Side-chain swaps in a nanobody directed at a cysteine hydrolase

The target was a cysteine hydrolase from Eubacteriales: MVLKKDYSDMKVALLVIDMQRVYAPGGAWQTPGFATVAGRIKNLCQLYERRLFTRHLAFEEAPGRWQCYNKAFSEINADAEAARLIPELEAIEHLEFDKYTYSALASGDLQAHLLAENYEEILICGVQTEFCVLSTLLNAVDLGFPITLIPDACAGTLPVFGSALISLVRRMPCQVQIKYTQDLLYGEYRN

The starting nanobody, numbered sequentially and not by an antibody scheme, was: EVQLVESGGGVVQPGGSLRLSCAASGFLVSKRIMYWYRQAAGIERELIASINKRGITWYVKSVKGRFTISRDNSENTMYLQMNSLRAEDTGLYYCATTPADVVKFTLTSHWGQGTLVTVSS

Folding the sequences together gives this model.
Amino acid sequence: MVLKKDYSDMKVALLVIDMQRVYAPGGAWQTPGFATVAGRIKNLCQLYERRLFTRHLAFEEAPGRWQCYNKAFSEINADAEAARLIPELEAIEHLEFDKYTYSALASGDLQAHLLAENYEEILICGVQTEFCVLSTLLNAVDLGFPITLIPDACAGTLPVFGSALISLVRRMPCQVQIKYTQDLLYGEYRN
Amino acid sequence: EVQLVESGGGVVQPGGSLRLSCAASGFLVSKRIMYWYRQAAGIERELIASINKRGITWYVKSVKGRFTISRDNSENTMYLQMNSLRAEDTGLYYCATTPADVVKFTLTSHWGQGTLVTVSS
């Protein structure tokens, strides 16, 4: 099987949400299906030069209701090794953006990058489906970014959140596209 | 007030080297993501390198292995070491950073004035 390498004139970013060791098997927030999704994301990284990886970190001085979050998860948040990207992705050349809330766009660094680069498509994948992926997706929708969800490259705490996200996104067909890893890697050559 | 001042551009022969500097004021280079862009005549500005707060670097394929981004936090300055220069590296080189505050919907990167690099015989 031949992987299609996309050299099109389209300027595409692969936005990979929070693929950190804390979510991997054995981690404090381990996520069902994480290993499968990590493999799919690694394959997608071969297609796109603009690889934008995010990390969720705890606030040093949490605002408002995030103080409760910091208190509840203080031991997990103290583990700097758990906050690192998984080794497979850490080794891949990427632009890296720290964030402190669910939306990757809220910290400003990523949003400013997206505005400066004017990507024609932004593919979103990663973890967790019902938190950082959902929040980032909806924020991107509100800002009018050309965002495409890759549902089979996302993982959450329960399968129902994956189906729910797909159902919600299908209500926004002008703002959000859905693509699957098979279509991205092999689509043109399948025909 | 955020200010970025590029320097170190000049005329160099193919295969030569230059080191560009980006002196920053109004913010700490250690606290922001820093970028190098270049612009050849008649072409859109191209992102060529970045360095994040943790020192994670990225390079566009055409410069990877030849250019090195770095910073000196004590001098509040970012650098671009350019080796094995080619004619196609000719252009105006800019440094840029992200805004400090994202409370508003409109975000604008901060840019320097640029420094000219000419690679010719």
């Amino acid at each position: 099987m031949v992987l299609k390498k996309d050299y099109s004139d389209m300027k595409v970013a692969l936005l990979v949400i929070d693929m950190q060791r804390v979510y991997a098997p054995g981690g404090a927030w381990q996520t069902p299906g994480f290993a499968t999704v990590a493999g799919r994301i690694k394959n997608l990284c071969q297609l796109y030069e603009r690889r934008l990886f995010t990390r969720h970190l705890a606030f040093e001085e949490a605002p408002g209701r995030w103080q409760c979050y910091n208190k509840a998860f203080s031991e997990i948040n103290a583990d700097a090794e758990a906050a690192r990207l998984i080794p497979e992705l850490e080794a891949i050349e990427h632009l890296e953006f720290d964030k402190y809330t669910y939306s990757a766009l809220a910290s400003g660094d990523l949003q400013a990058h997206l505005l400066a680069e004017n990507y024609e498509e932004i593919l979103i994948c990663g973890v967790q489906t019902e938190f950082c992926v959902l929040s980032t997706l909806l924020n991107a929708v509100d800002l009018g970014f050309p965002i495409t969800l890759i549902p089979d490259a996302c993982a959450g705490t329960l399968p129902v959140f994956g189906s729910a996200l797909i159902s919600l996104v299908r209500r926004m067909p002008c703002q959000v596209q859905i693509k699957y890893t098979q279509d991205l890697l092999y689509g043109e050559y399948r025909n | 007030e955020v200010q970025l001042v590029e320097s170190g551009g000049g005329v160099v022969q193919p295969g030569g080297s230059l080191r560009l500097s980006c002196a920053a004021s109004g913010f700490l280079v250690s606290k922001r993501i820093m970028y190098w862009y270049r612009q050849a005549a008649g072409i859109e500005r191209e992102l060529i390198a970045s360095i994040n707060k943790r020192g994670i670097t990225w390079y566009v394929k055409s410069v990877k292995g030849r250019f090195t981004i770095s910073r000196d936090n004590s001098e509040n300055t970012m650098y671009l070491q350019m080796n094995s220069l080619r004619a196609e590296d000719t252009g105006l080189y800019y440094c840029a950073t992200t805004p400090a505050d994202v409370v508003k919907f409109t975000l604008t990167s901060h840019w320097g004035q640029g420094t000219l690099v000419t690679v010719s015989s």

All structures and outcomes were computed, and none was measured in the laboratory.

The first variant carried Y35L in CDR1, where Tyr35 had made only glancing contact with the target's Leu95, Phe97 and His113. The modelled interface deteriorated sharply, and the starting sequence remained the working design. The variant could not be placed reliably on the target, suggesting that the aromatic ring filled space or supported its neighbours in a way leucine could not.

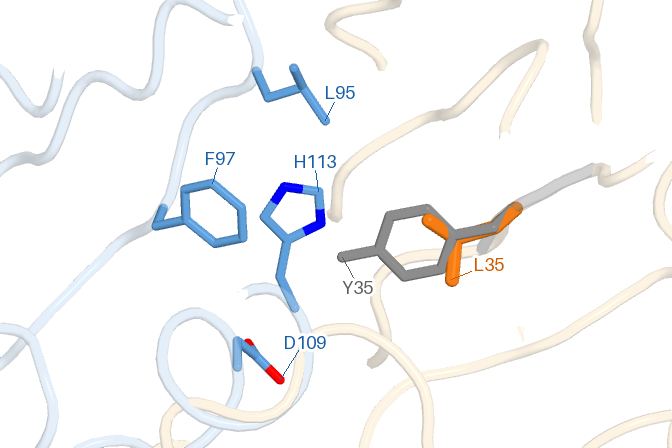
Y35L on the earlier pose, with the old side chain gray, the new one orange and target residues Leu95, Phe97, Asp109 and His113 blue. In every panel, a dashed line is a polar contact in that particular model; the text follows the consensus of the predictions, so the two can differ.

I33Y in CDR1 was paired with F105N in CDR3. Ile33 had rested against the target's Phe97 and Asp109, while Phe105 had grazed Gln111 and Leu143. The pair came out ahead in the prediction and became the working design. Tyr33 kept the isoleucine's contacts, reached the target's Leu95 and hydrogen-bonded to its Glu96 backbone. Asn105 had no consistent partner, and the binder's Arg54 stopped packing against target Arg55. The tyrosine's reach offered a plausible explanation, but neither swap was tested alone.

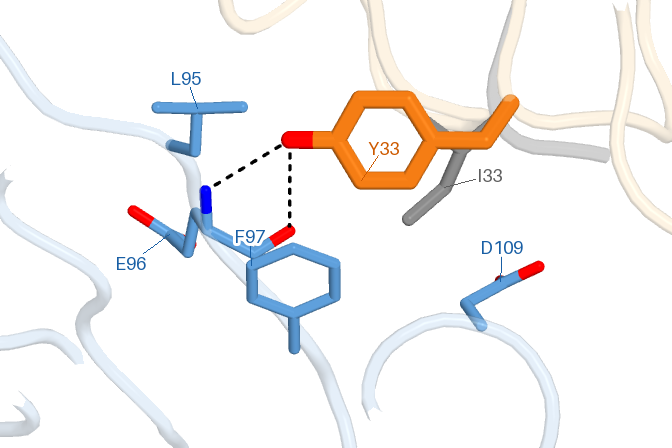
I33Y with target residues Leu95, Glu96, Phe97 and Asp109.

W58H altered a CDR2 tryptophan that lay across the target's Arg50, Glu93, His94 and Leu95 and hydrogen-bonded to the Glu49 backbone. This variant badly underperformed in silico and was dropped. No dependable binding mode emerged, probably because histidine's smaller ring could not cover the same surface.

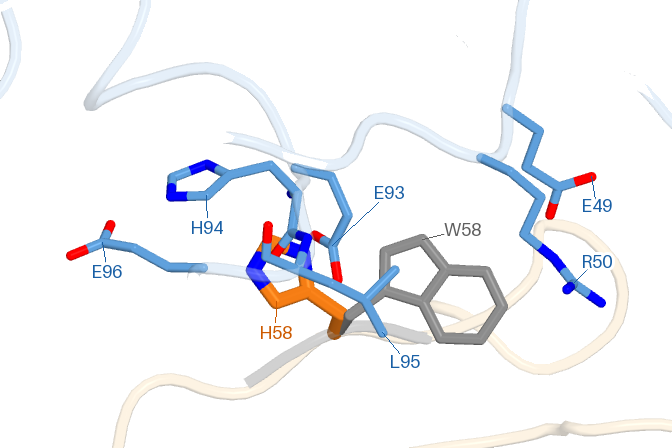
W58H on the earlier pose, with target residues Glu49, Arg50 and Glu93 to Glu96.

Also in CDR2, S50D and Y59P were made together. Ser50 had brushed the target's Leu95, and the backbone of Tyr59 had hydrogen-bonded to its Glu93. The combination was far inferior by the score and was discarded. Its placement was uncertain. A charge beside leucine could have been responsible, as could proline, which restricts the backbone and lacks an amide hydrogen.

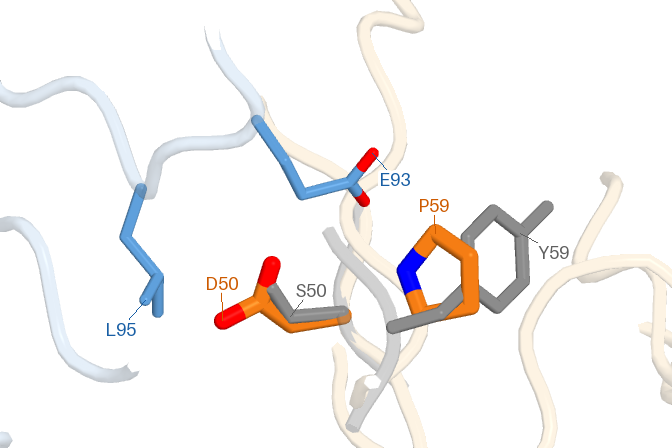
S50D and Y59P on the earlier pose, with target residues Glu93 and Leu95.

W58D replaced the CDR2 tryptophan that spanned the target's Arg50 and Glu93 to Leu95. The swap was predicted to destabilize the complex severely, so Trp58 stayed. As with histidine, no credible pose was found. Loss of the broad indole was the likely common cause, perhaps compounded here by repulsion from nearby target glutamates.

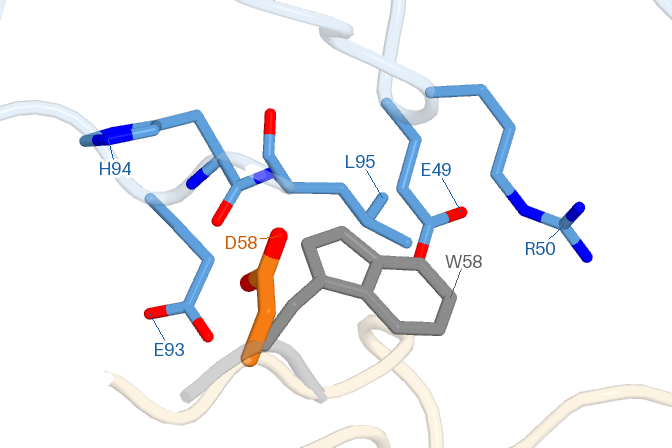
W58D on the earlier pose, with target residues Glu49, Arg50 and Glu93 to Leu95.

In CDR3, S109R changed a serine that lightly touched the target's Ala116. The variant came out far behind in the prediction and was set aside. The nanobody adopted a different pose, with Arg109 just reaching target Glu75, which suggested that the original arrangement could not accommodate the long, charged side chain.

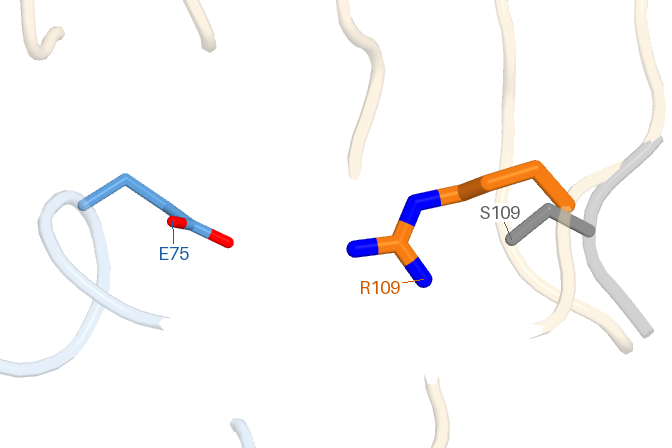
S109R near target Glu75, with the old binder laid onto the new pose.

L107E introduced an acid where a CDR3 leucine had nestled against the target's Ala112 and Leu115. The prediction was essentially unchanged, and Leu107 was retained. Glu107 made no persistent contact, so this hydrophobic packing apparently contributed little at that stage.

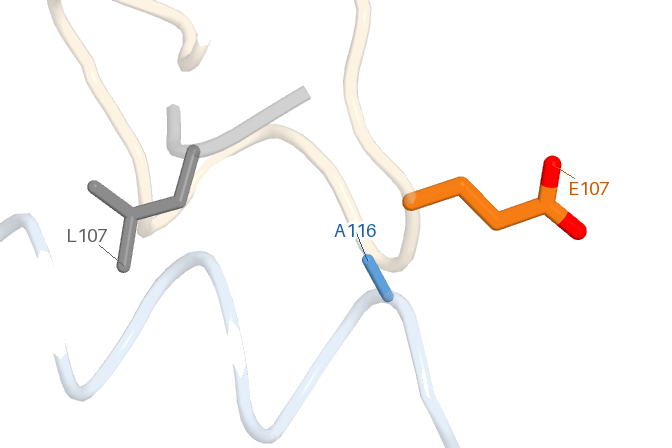
L107E near target Ala116, with the old binder laid onto the new pose.

R54H exchanged a CDR2 arginine that formed salt bridges with the target's Glu96 and Asp98 but lay near its positively charged Arg55. The variant drew level in silico and was not adopted. His54 packed against and hydrogen-bonded to Asp98, while the binder's Lys53 moved its salt bridge from target Asp109 to Asp98 and gained a hydrogen bond to target Tyr100. These contacts and reduced repulsion may have offset the lost bridges.

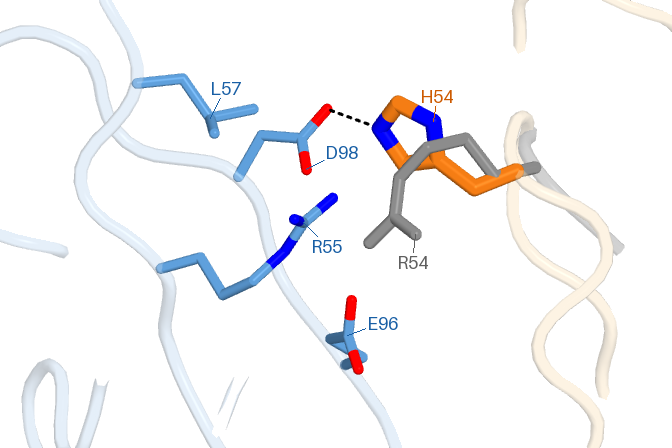
R54H with target residues Arg55, Leu57, Glu96 and Asp98.

T57R lengthened a CDR2 residue that had only skimmed the target's Glu93 and His94. The modelled interface deteriorated greatly, and Thr57 was kept. The variant had no reliable pose, and the threonine's sparse contacts did not explain so large an effect.

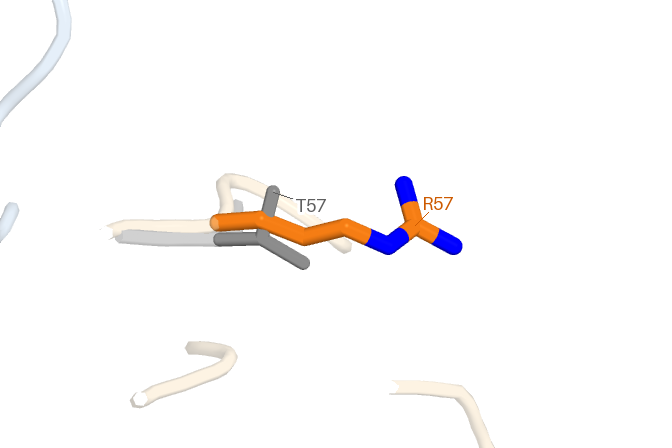
T57R, with no target residue close enough to be drawn.

V102T placed a hydroxyl on a CDR3 side chain that sat against the target's Gly108. It underperformed the working design in silico and was not carried forward. Thr102 still met Gly108, and the binder's Tyr59 gained packing against target Glu93. The contacts thus gave no clear reason, although partly burying a polar group may have been costly.

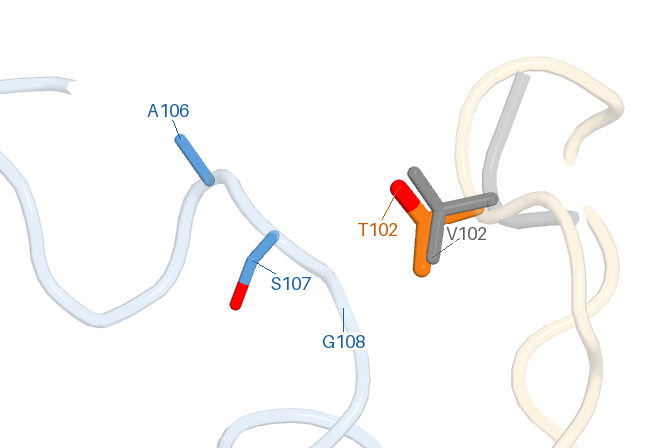
V102T with target residues Ala106, Ser107 and Gly108.

Y33V in CDR1 was combined with N52H in CDR2. Both original residues had hydrogen-bonded to the target's Glu96 backbone, and Tyr33 had also touched Leu95, Phe97 and Asp109. Predicted to destabilize the complex strongly, the pair was rejected. No convincing pose remained, possibly because two holds on the same target strand were disturbed at once.

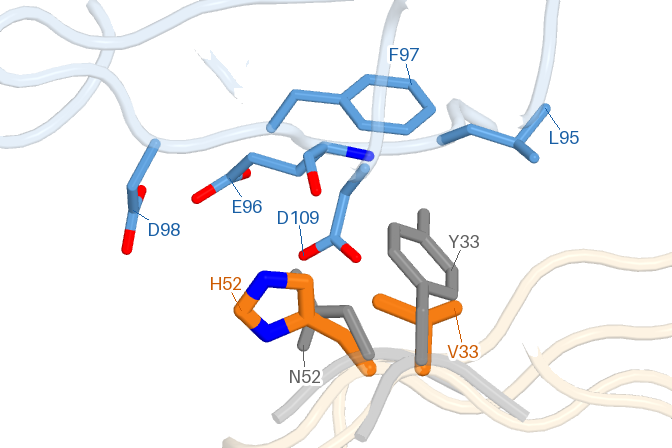
Y33V and N52H on the earlier pose, with target residues Leu95 to Asp98 and Asp109.

I56V shortened a CDR2 side chain lying against the target's Glu96. The modelled interface neither improved nor deteriorated appreciably, and Ile56 stayed. Valine preserved the contact, so the extra carbon seemed dispensable.

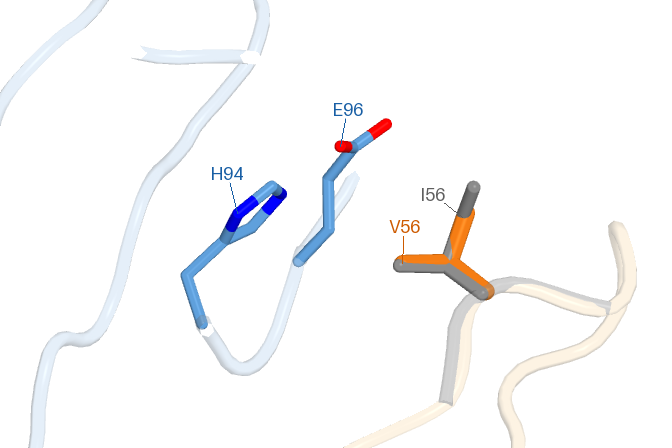
I56V with target residues His94 and Glu96.

Y33W and R54F together replaced the CDR1 tyrosine, which engaged the target's Leu95 to Phe97 and Asp109, and the CDR2 arginine, which bridged to its Glu96 and Asp98. The variant fell far behind in the prediction and was abandoned. It could not be positioned with confidence. Tryptophan may have been too bulky, or phenylalanine ill suited to a charged patch, but the effects could not be separated.

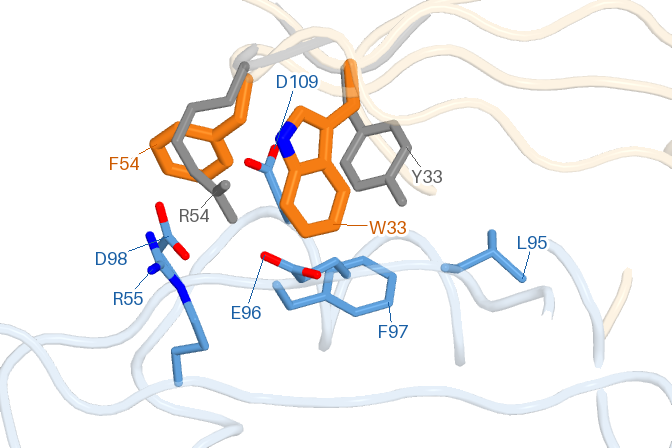
Y33W and R54F on the earlier pose, with target residues Arg55, Leu95 to Asp98 and Asp109.

T98F changed a CDR3 threonine that hydrogen-bonded to the target's Asp109 and touched Ala112. The swap was superior by the score and entered the working design. Phe98 gave up both contacts and settled against target Ala116, one helical turn beyond Ala112. Covering this nonpolar surface was apparently worth more than the hydrogen bond.

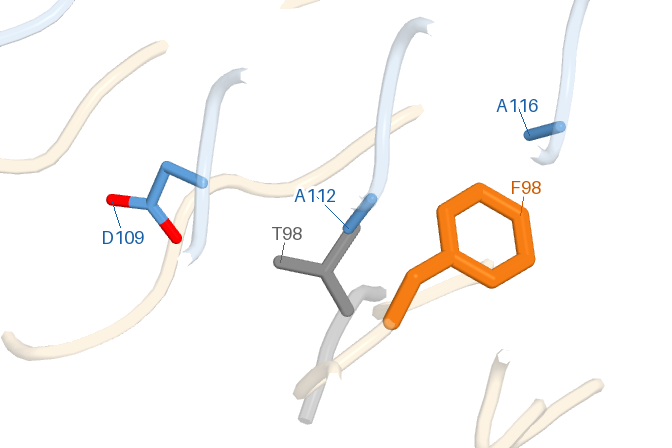
T98F with target residues Asp109, Ala112 and Ala116.

P99E replaced the adjacent CDR3 proline, which had no lasting contact with the target. The modelled interface improved greatly, and this variant became the working design. Glu99 itself only grazed target Ala112, but the binder's Ala100 gained packing against target Gln111. Removing proline's constraint may have let the loop fit the helix better, since no salt bridge pointed to a role for the charge.

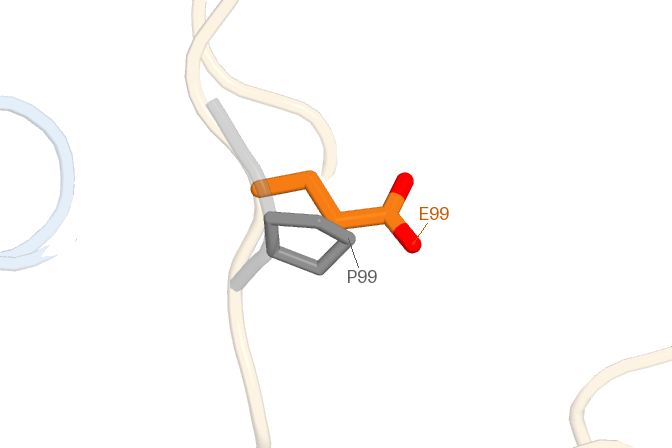
P99E, with no target residue near enough to be shown.

R54N in CDR2 was accompanied by D101N in CDR3. Arg54 had paired with the target's Glu96 and Asp98 near Arg55, and Asp101 had scarcely reached its Gln111. The result was comparable by the score, and neither swap was kept. Asn54 hydrogen-bonded to Asp98, while Asn101 remained marginal. As with histidine, a polar contact seemed able to stand in for the arginine's salt bridges.

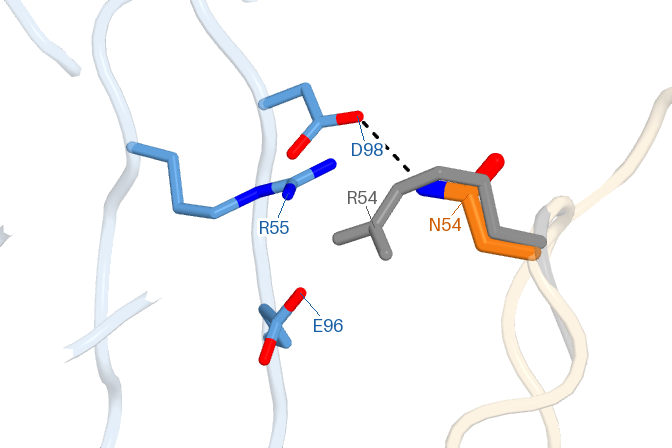
R54N with target residues Arg55, Glu96 and Asp98.

Y33I restored the starting CDR1 residue alongside A100V in CDR3. Tyr33 had contacted the target's Leu95, Phe97, Asp109 and Glu96 backbone, and Ala100 its Gln111 and Ala112. The prediction hardly moved, leaving the working design as it was. Ile33 retained only Phe97 and Asp109, whereas Val100 added target Gly108 and the binder's Val102 gained a backbone hydrogen bond to Gln111. Gains in one loop may have balanced losses in the other.

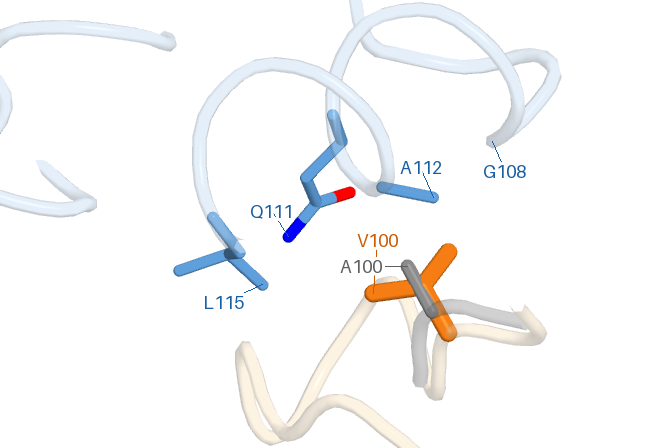
A100V with target residues Gly108, Gln111, Ala112 and Leu115.

N52H and N105H introduced histidines into CDR2 and CDR3. Asn52 had hydrogen-bonded to the target's Glu96 backbone. Asn105 by now lay against the target's Leu115, Leu143 and Phe145, with hydrogen bonds to Gln111 and the Leu143 backbone. The variant was inferior by the score and was not retained. His52 touched Glu96 without the hydrogen bond, and His105 kept only the Gln111 bond and Leu143 packing. The rings probably fitted the target's backbone less well than the amides, although either swap could have dominated.

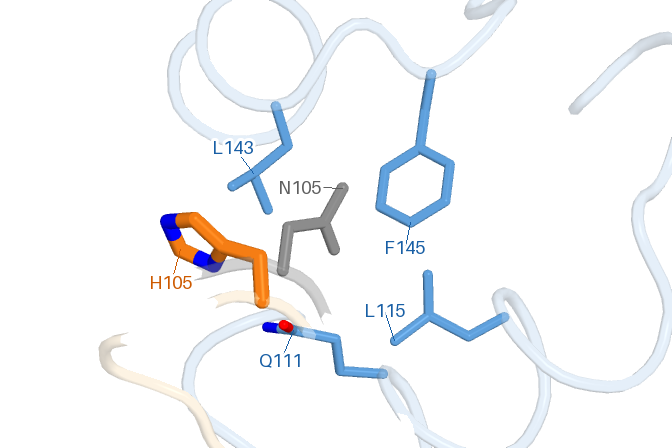
N105H with target residues Gln111, Leu115, Leu143 and Phe145.

The best design carried I33Y, T98F, P99E and F105N. It had a confidently predicted interface and far outperformed the starting nanobody in silico.

Its sequence was: EVQLVESGGGVVQPGGSLRLSCAASGFLVSKRYMYWYRQAAGIERELIASINKRGITWYVKSVKGRFTISRDNSENTMYLQMNSLRAEDTGLYYCATFEADVVKNTLTSHWGQGTLVTVSS

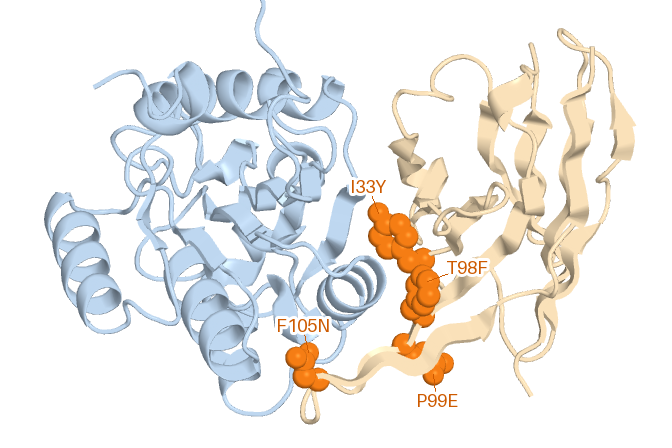
The final complex, with the target pale blue, the binder pale orange and side chains that differ from the start as orange spheres.

Overall, the predictions favored a binder that held both the target's Leu95 to Asp98 strand and its Asp109 to Glu117 helix. Near the strand, they favored large aromatics at binder positions 58 and 35, with Asn52 and Tyr33 bonding to the target backbone, although Ile33 served when paired with Val100. Position 54 accepted several polar residues and position 56 either isoleucine or valine. Along the helix, the preference was for Phe98, glutamate over proline at 99, a small nonpolar residue at 100 and valine over threonine at 102, with the compact amide of Asn105 alongside. The binder's Tyr37, Leu47, Lys53, Lys61 and Lys64 supplied further contacts but were never varied.

The predictions disfavored smaller side chains at binder positions 35 and 58 and arginine at 57 or 109, so even lightly contacting sites were not necessarily free to change. They also argued against Asp50 with Pro59, Trp33 with Phe54, and His52 with either Val33 or His105, though only as pairs.